# A minibinder against an Hsp90 activator homologue domain

The binder covers an exposed β-strand near the target's N-terminus, the loops at either end of it, and a neighbouring patch of mixed polar and nonpolar side chains. The target is an Activator of Hsp90 ATPase homologue 1/2-like C-terminal domain-containing protein from Actinomycetes. All structures and outcomes here come from computational prediction, not from laboratory measurement.

Target sequence: MTTRHASRRGTLGVTEDGRFRVHLERRLPYTPALVWEWIADPGRLARWLPGSRIDATVGGEVRFDFGEEGTATGTVLEAVPPGADGRLTHTWVWAGVPESTVRWTVTAGDAGEGSVLTVVHSEVLREPAADFAAGWHVMLDALELIMAGDPADAAWGAMEEIAGLYPSS

Starting binder, 80 residues: NNKNGTISFDDEDDGDGPMEYFVNSAELLEALEAMFEELRKIKSPKERKEARKKMKEYLKKLAEELIEEGEDVDLTVKKN

Modelled complex:
Amino acid sequence: MTTRHASRRGTLGVTEDGRFRVHLERRLPYTPALVWEWIADPGRLARWLPGSRIDATVGGEVRFDFGEEGTATGTVLEAVPPGADGRLTHTWVWAGVPESTVRWTVTAGDAGEGSVLTVVHSEVLREPAADFAAGWHVMLDALELIMAGDPADAAWGAMEEIAGLYPSS
Amino acid sequence: NNKNGTISFDDEDDGDGPMEYFVNSAELLEALEAMFEELRKIKSPKERKEARKKMKEYLKKLAEELIEEGEDVDLTVKKN
Repeated sequence: MTTRHASRRGTLGVTEDGRFRVHLERRLPYTPALVWEWIADPGRLARWLPGSRIDATVGGEVRFDFGEEGTATGTVLEAVPPGADGRLTHTWVWAGVPESTVRWTVTAGDAGEGSVLTVVHSEVLREPAADFAAGWHVMLDALELIMAGDPADAAWGAMEEIAGLYPSS
Repeated sequence: NNKNGTISFDDEDDGDGPMEYFVNSAELLEALEAMFEELRKIKSPKERKEARKKMKEYLKKLAEELIEEGEDVDLTVKKN
């Protein structure tokens, strides 16, 4: 099966009180430990998100640099490397919206082969939710490119197409 | 028979409490928001329970119709 943008699409979770979550899941042909290093190691993170950095310990700083689009900052709330499931939780501070929370989960794939990477961005308002979902979609595409040995910045050229996959208000 | 989407409901669900709905479709999202607005007007716990049950049935049917039309649709319903 050919991988396509639509088949890699995330979902928006919504509760009766109107709160949103962005949920994406990617199956990756790499060990959980390797996937974790590309997210939690600052040298590797900077290779697919230049200008970004992370201190993957509780209380550590998070910075995701998106150039002209802006910067997300935050604080690490949980950082458990994969032995069992890997978990990284941090806050998300973005101009013009209330603070929200991001949780990364890295688990072993079926039969112990590869990994399942899950991102849940919670406490999101309705207005930015689709844009955040599209941003996460492209961001995870960049991660997959760099892990495959391709230039990560190639993912950003598809932002307009990918934004069309998510339900806007 | 290739499936372009996923419909999943929490197997603990007896229809009783608030739910979280995960969707990737503008049609499902619009329907869901309209139904949440109507649900918030219902004060009786018994009537809210029945309304939630009808909501799940309708959303499932809508998702199935969209999948049959060839759309890449996900609907997951979990207890909040």

The binder's second strand pairs with the exposed strand, Y21 and V23 making backbone hydrogen bonds to target V14 and L12. Its first helix lies alongside, running from target P167 to target E16. Residues belong to the binder unless marked as the target's.

## The third strand and the helices

The variant V73->R is predicted to weaken binding relative to the start. V73, in the third strand, only grazes target R9. With arginine the binder cannot be placed reliably, so repulsion between the positive charges is just a possible explanation.

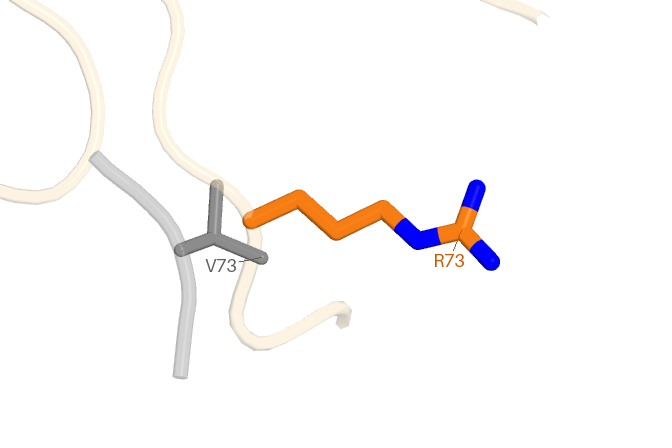
V73->R, with the old side chain gray and the new one orange; target residues, blue in close-ups, are too distant to appear here. Each close-up shows one of several predicted models, with close polar atoms joined by dashes; the description keeps to bonds found in a majority of the models.

L29->F/R52->V is predicted to diminish binding greatly. L29, in the first helix, rests against target F20 and P167, while R52, in the second, forms a salt bridge with target E16. Phenylalanine adds bulk and valine removes the charge, but no dependable complex emerges, and the blame cannot be divided.

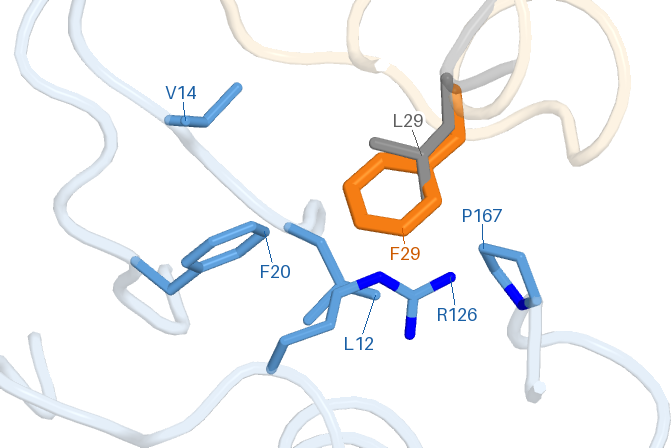
L29->F among target L12, V14, F20, R126 and P167.

With N2->V/R52->Y, predicted binding is also much weaker, and the binder's placement is uncertain. Loop residue N2 has no lasting contact with the target, so the likelier cause is tyrosine's inability to replace the salt bridge to target E16.

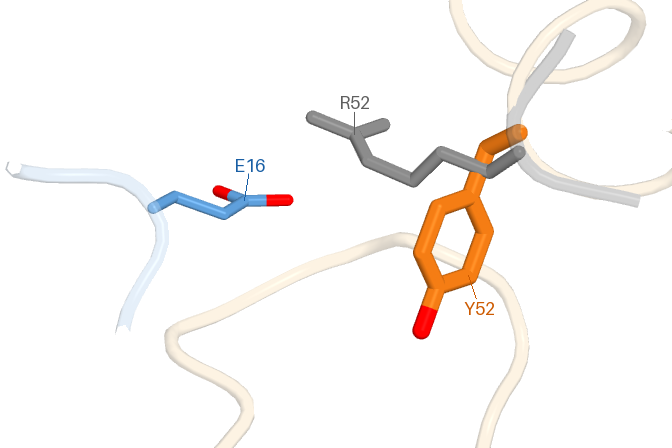
R52->Y beside target E16.

## The pairing strand, its loop and the first helix

F22->Y/A26->I leaves predicted binding about the same, so the start remains the best design so far. On the pairing strand, F22 covers target G13, R21 and H23, whereas tyrosine covers target L12, G13 and H23. Helix position 26 meets target P167 as either alanine or isoleucine.

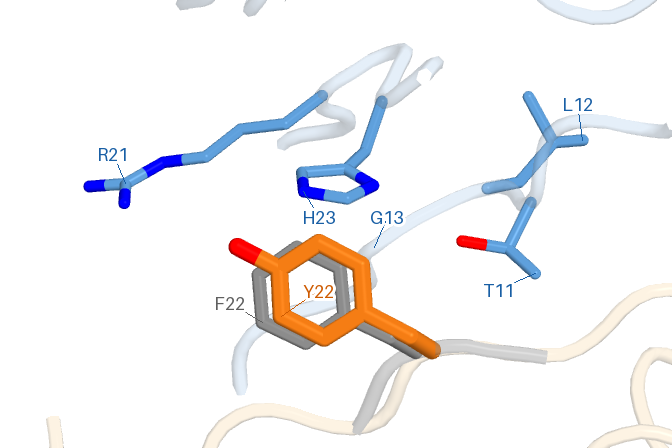
F22->Y with target T11, L12, G13, R21 and H23.

S25->V/F36->H is predicted to strengthen binding, and both edits carry forward. Loop position 25 stays peripheral, brushing target P167 and now target R9 too. In the first helix, histidine keeps phenylalanine's packing against target V14, T15 and E16 and adds a hydrogen bond to the backbone of target T15. A polar ring plausibly suits this exposed backbone, although the variant does not isolate its effect.

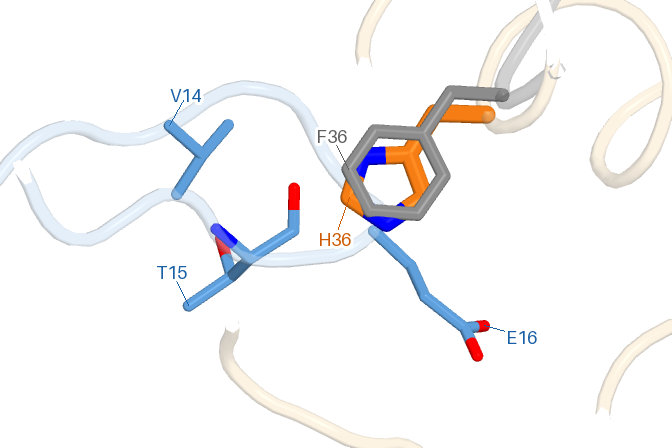
F36->H against target V14, T15 and E16.

A large loss of binding is predicted for N24->F. N24 sits in the loop after the pairing strand and leans on target R9. The variant yields no trustworthy arrangement of the two proteins, which may mean that a large ring fits this turn poorly.

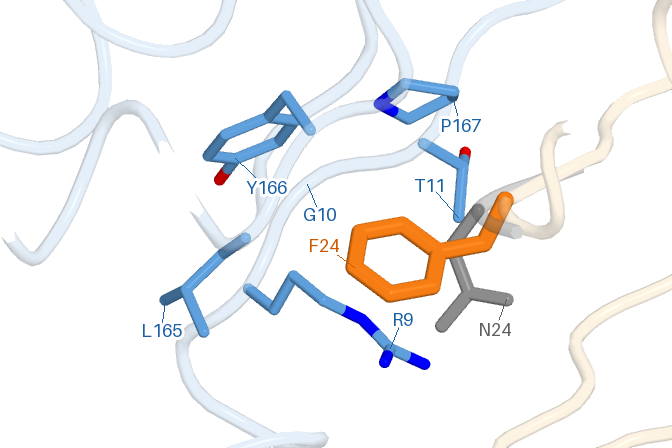
N24->F near target R9, G10, T11, L165, Y166 and P167.

V25->S/L32->I is predicted to boost binding and becomes the best design so far. The restored serine skims target P167, and helix position 32 contacts target V14 before and after. Elsewhere, R48 loses its salt bridge to target E16, and D74 its packing against target T11. These contacts do not explain the gain. The design now carries I32 and H36.

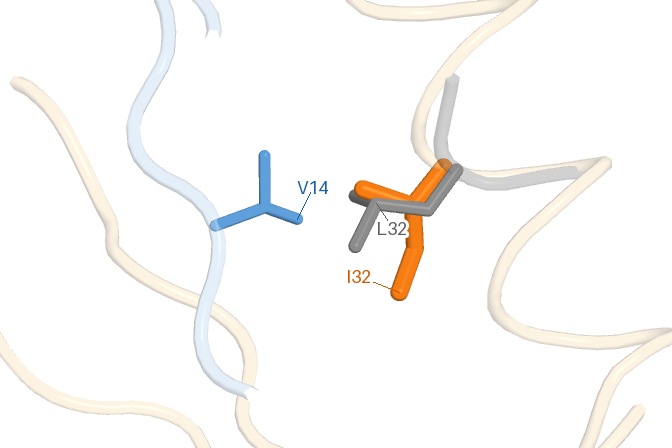
L32->I next to target V14.

N24->D/L29->F is predicted to weaken binding sharply. Yet aspartate adds a salt bridge to its packing against target R9, and phenylalanine reaches target L12, V14 and R126 as well as target F20 and P167. Meanwhile E20 loses contact with target V14. The larger ring may shift the binder, though either edit could be responsible: added contacts need not mean a better fit.

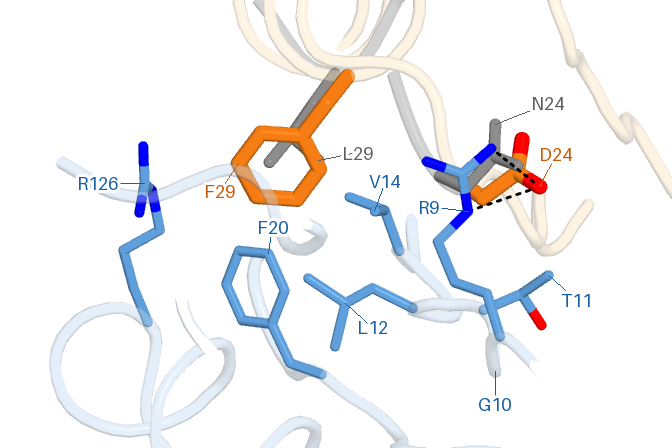
N24->D/L29->F with target R9, G10, T11, L12, V14, F20 and R126.

For E20->D/V23->Q, the prediction is diminished binding. E20, on the pairing strand, lies across target G13, V14, T15 and R21 and forms a salt bridge with that arginine. The shorter aspartate keeps only the contacts with target R21, salt bridge included. Q23 retains the strand pairing and adds a hydrogen bond to the backbone of target L12. Lost reach at position 20 is plausibly costly, but glutamine may contribute.

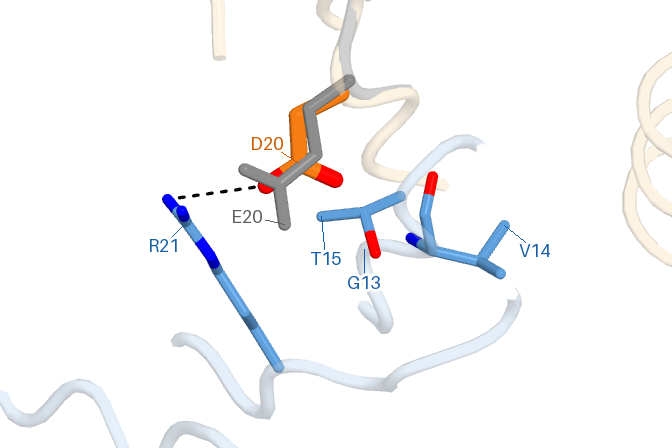
E20->D beside target G13, V14, T15 and R21.

E20->G alone is predicted to weaken binding. Glycine gives up both the packing and the salt bridge, and it generally makes strands less stable. Together with the aspartate variant, this suggests that the site favors a side chain long enough to lie along the target strand while reaching target R21.

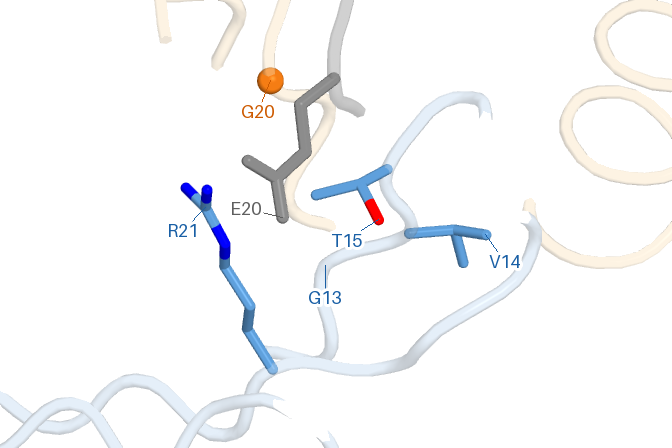
E20->G with target G13, V14, T15 and R21.

L39->K is predicted to diminish binding. L39, late in the first helix, rests on target E16, and lysine keeps that contact while adding a salt bridge. E33 also gains contact with target F20, and H36 a hydrogen bond to the backbone of target V14. However, E20 comes away from target G13, V14 and T15, so gains along the helix may come at the strand's expense.

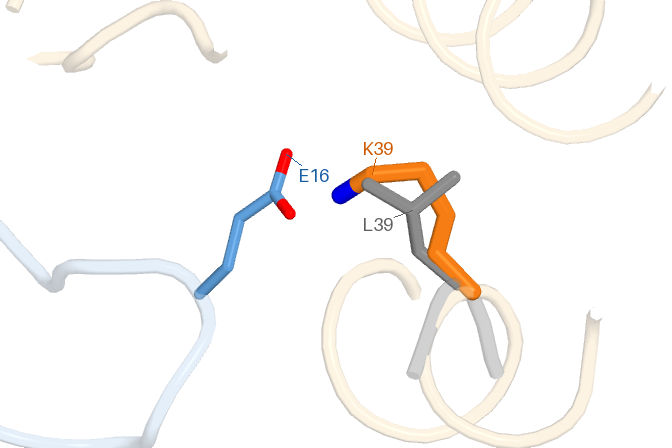
L39->K beside target E16, with the old binder laid onto the new pose.

Predicted binding falls steeply with E20->D/L29->F. The edits alter both the glutamate that spans the target strand and the leucine facing target F20 and P167, and the resulting complex is too uncertain to interpret. Every variant containing F29 fares much worse, which casts suspicion on the ring, although it is never tested alone.

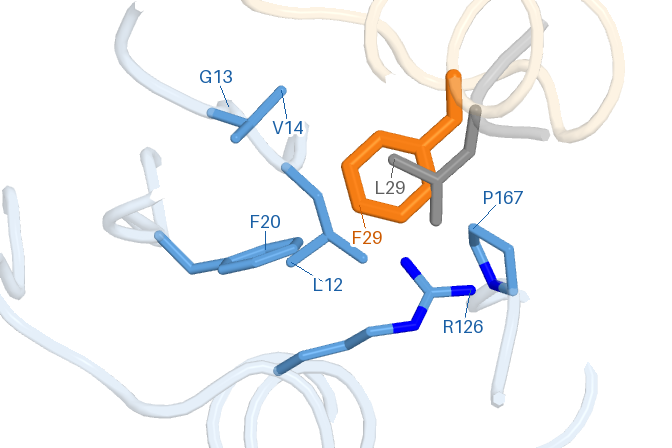
L29->F with target L12, G13, V14, F20, R126 and P167.

## The rim of the interface

D74->T is predicted to strengthen binding greatly, and it joins I32 and H36 in the best design so far. In the third strand, aspartate makes only glancing contact with target A6 and T11, whereas threonine settles against target T11. Threonine is uncharged, carries a methyl group and favors strands, so better packing and a steadier strand may both contribute.

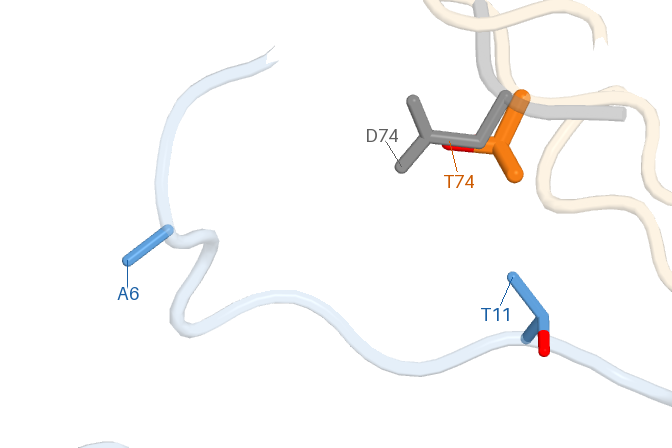
D74->T near target A6 and T11.

K3->N makes essentially no difference to predicted binding and is not kept. Neither side chain at this loop position engages the target consistently.

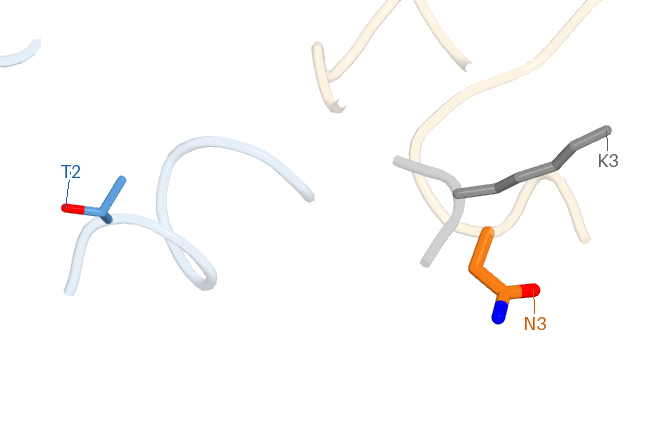
K3->N with target T2.

The edit R52->K is predicted to weaken binding. Lysine preserves the charge but scarcely reaches target E16, and the salt bridge is lost. R48 now bridges to that glutamate and R40 presses against it, apparently without compensating. Arginine's length and broad charged tip seem to matter, consistent with the valine and tyrosine variants.

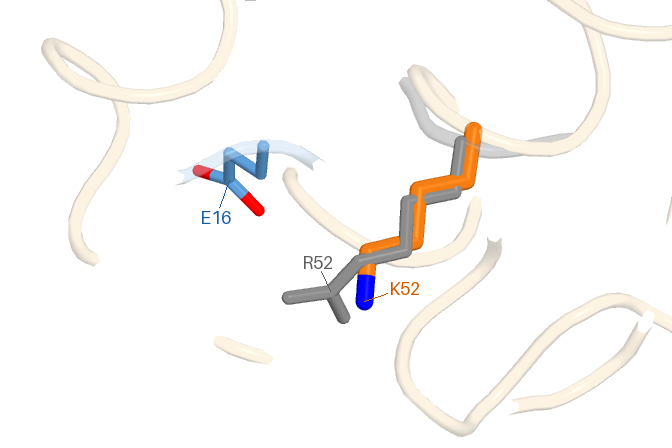
R52->K next to target E16.

## The centre of the interface and the adjoining loop

V23->F/E33->Y is predicted to diminish binding severely. F23 keeps the backbone pairing and adds packing against target L12 and V14. In the first helix, Y33 touches target F20 and R126 but lacks glutamate's salt bridge to the latter. Elsewhere, E20 loses target G13, F22 loses target H23, and I32 loses target V14. Crowding and the missing charge are both reasonable explanations.

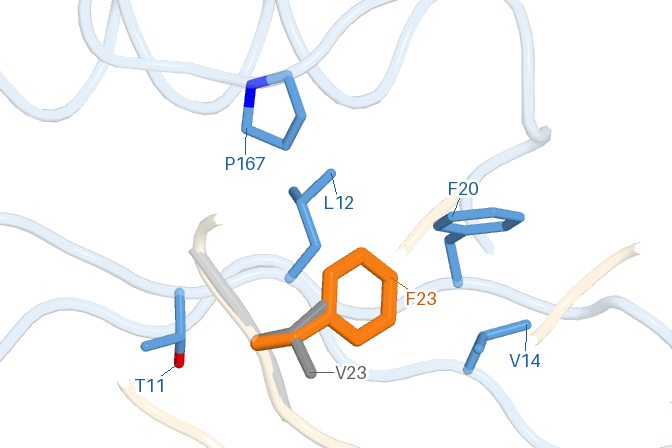
V23->F among target T11, L12, V14, F20 and P167.

Much weaker binding is predicted for N24->S. In the best design so far, N24 lies against target R9 and hydrogen-bonds to it through the binder's backbone. Serine also touches and hydrogen-bonds to that arginine, so the contacts hardly explain so large a loss. Since the phenylalanine and aspartate variants also fare poorly, asparagine may support a particular loop shape.

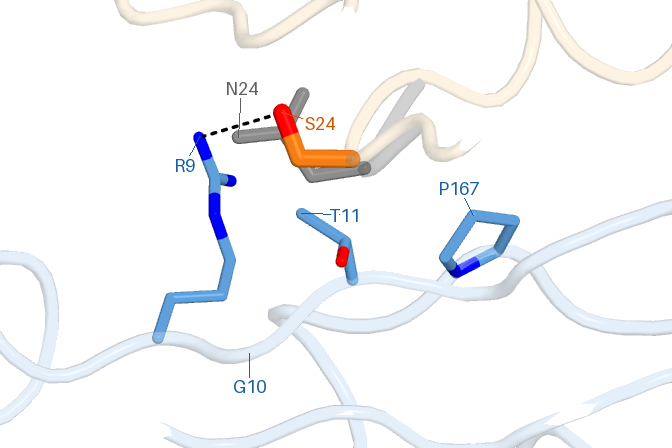
N24->S near target R9, G10, T11 and P167.

## The interface as a whole

The best design overall carries L32->I/F36->H/D74->T. Its interface is modelled with confidence, and it is predicted to bind far more strongly than the start.

Final sequence: NNKNGTISFDDEDDGDGPMEYFVNSAELLEAIEAMHEELRKIKSPKERKEARKKMKEYLKKLAEELIEEGEDVTLTVKKN

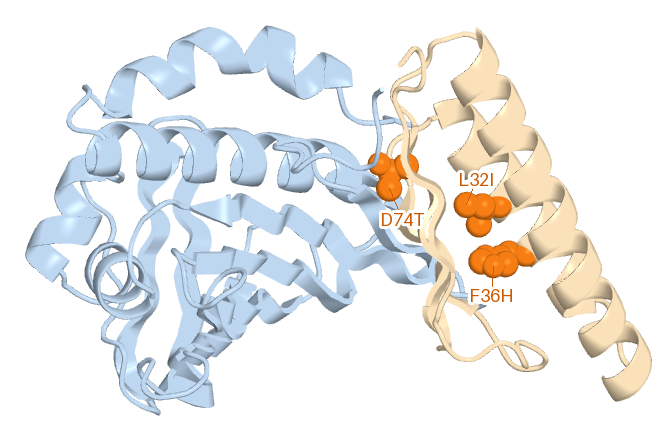
The whole final complex, with the target pale blue, the binder pale orange and the side chains that differ from the start as orange spheres.

The predictions favor a binder that pairs its backbone with target L12 and V14 through positions 23 and 21. Around that pairing, they favor a long acidic side chain at 20 for target R21, an aromatic ring at 22 over target G13, and asparagine at 24 beside target R9, which also forms a salt bridge with D72. Threonine at 74, against target T11, gives the clearest gain from a single edit.

Along the helices, the favored design has aliphatic residues at 29, 32 and 39, a ring capable of hydrogen bonding at 36, and glutamate at 33 facing target R126. Arginines at 40 and 52 hold the backbone and side chain of target E16, respectively.

The predictions argue against shortening E20, replacing N24 or R52, and introducing positive charge at 39 or 73. Large rings at 23, 29 and 33 also look unfavorable, though that evidence comes from combined edits. On this surface, an extra salt bridge or a bulkier side chain tends not to help when the existing packing along the strand is lost with it.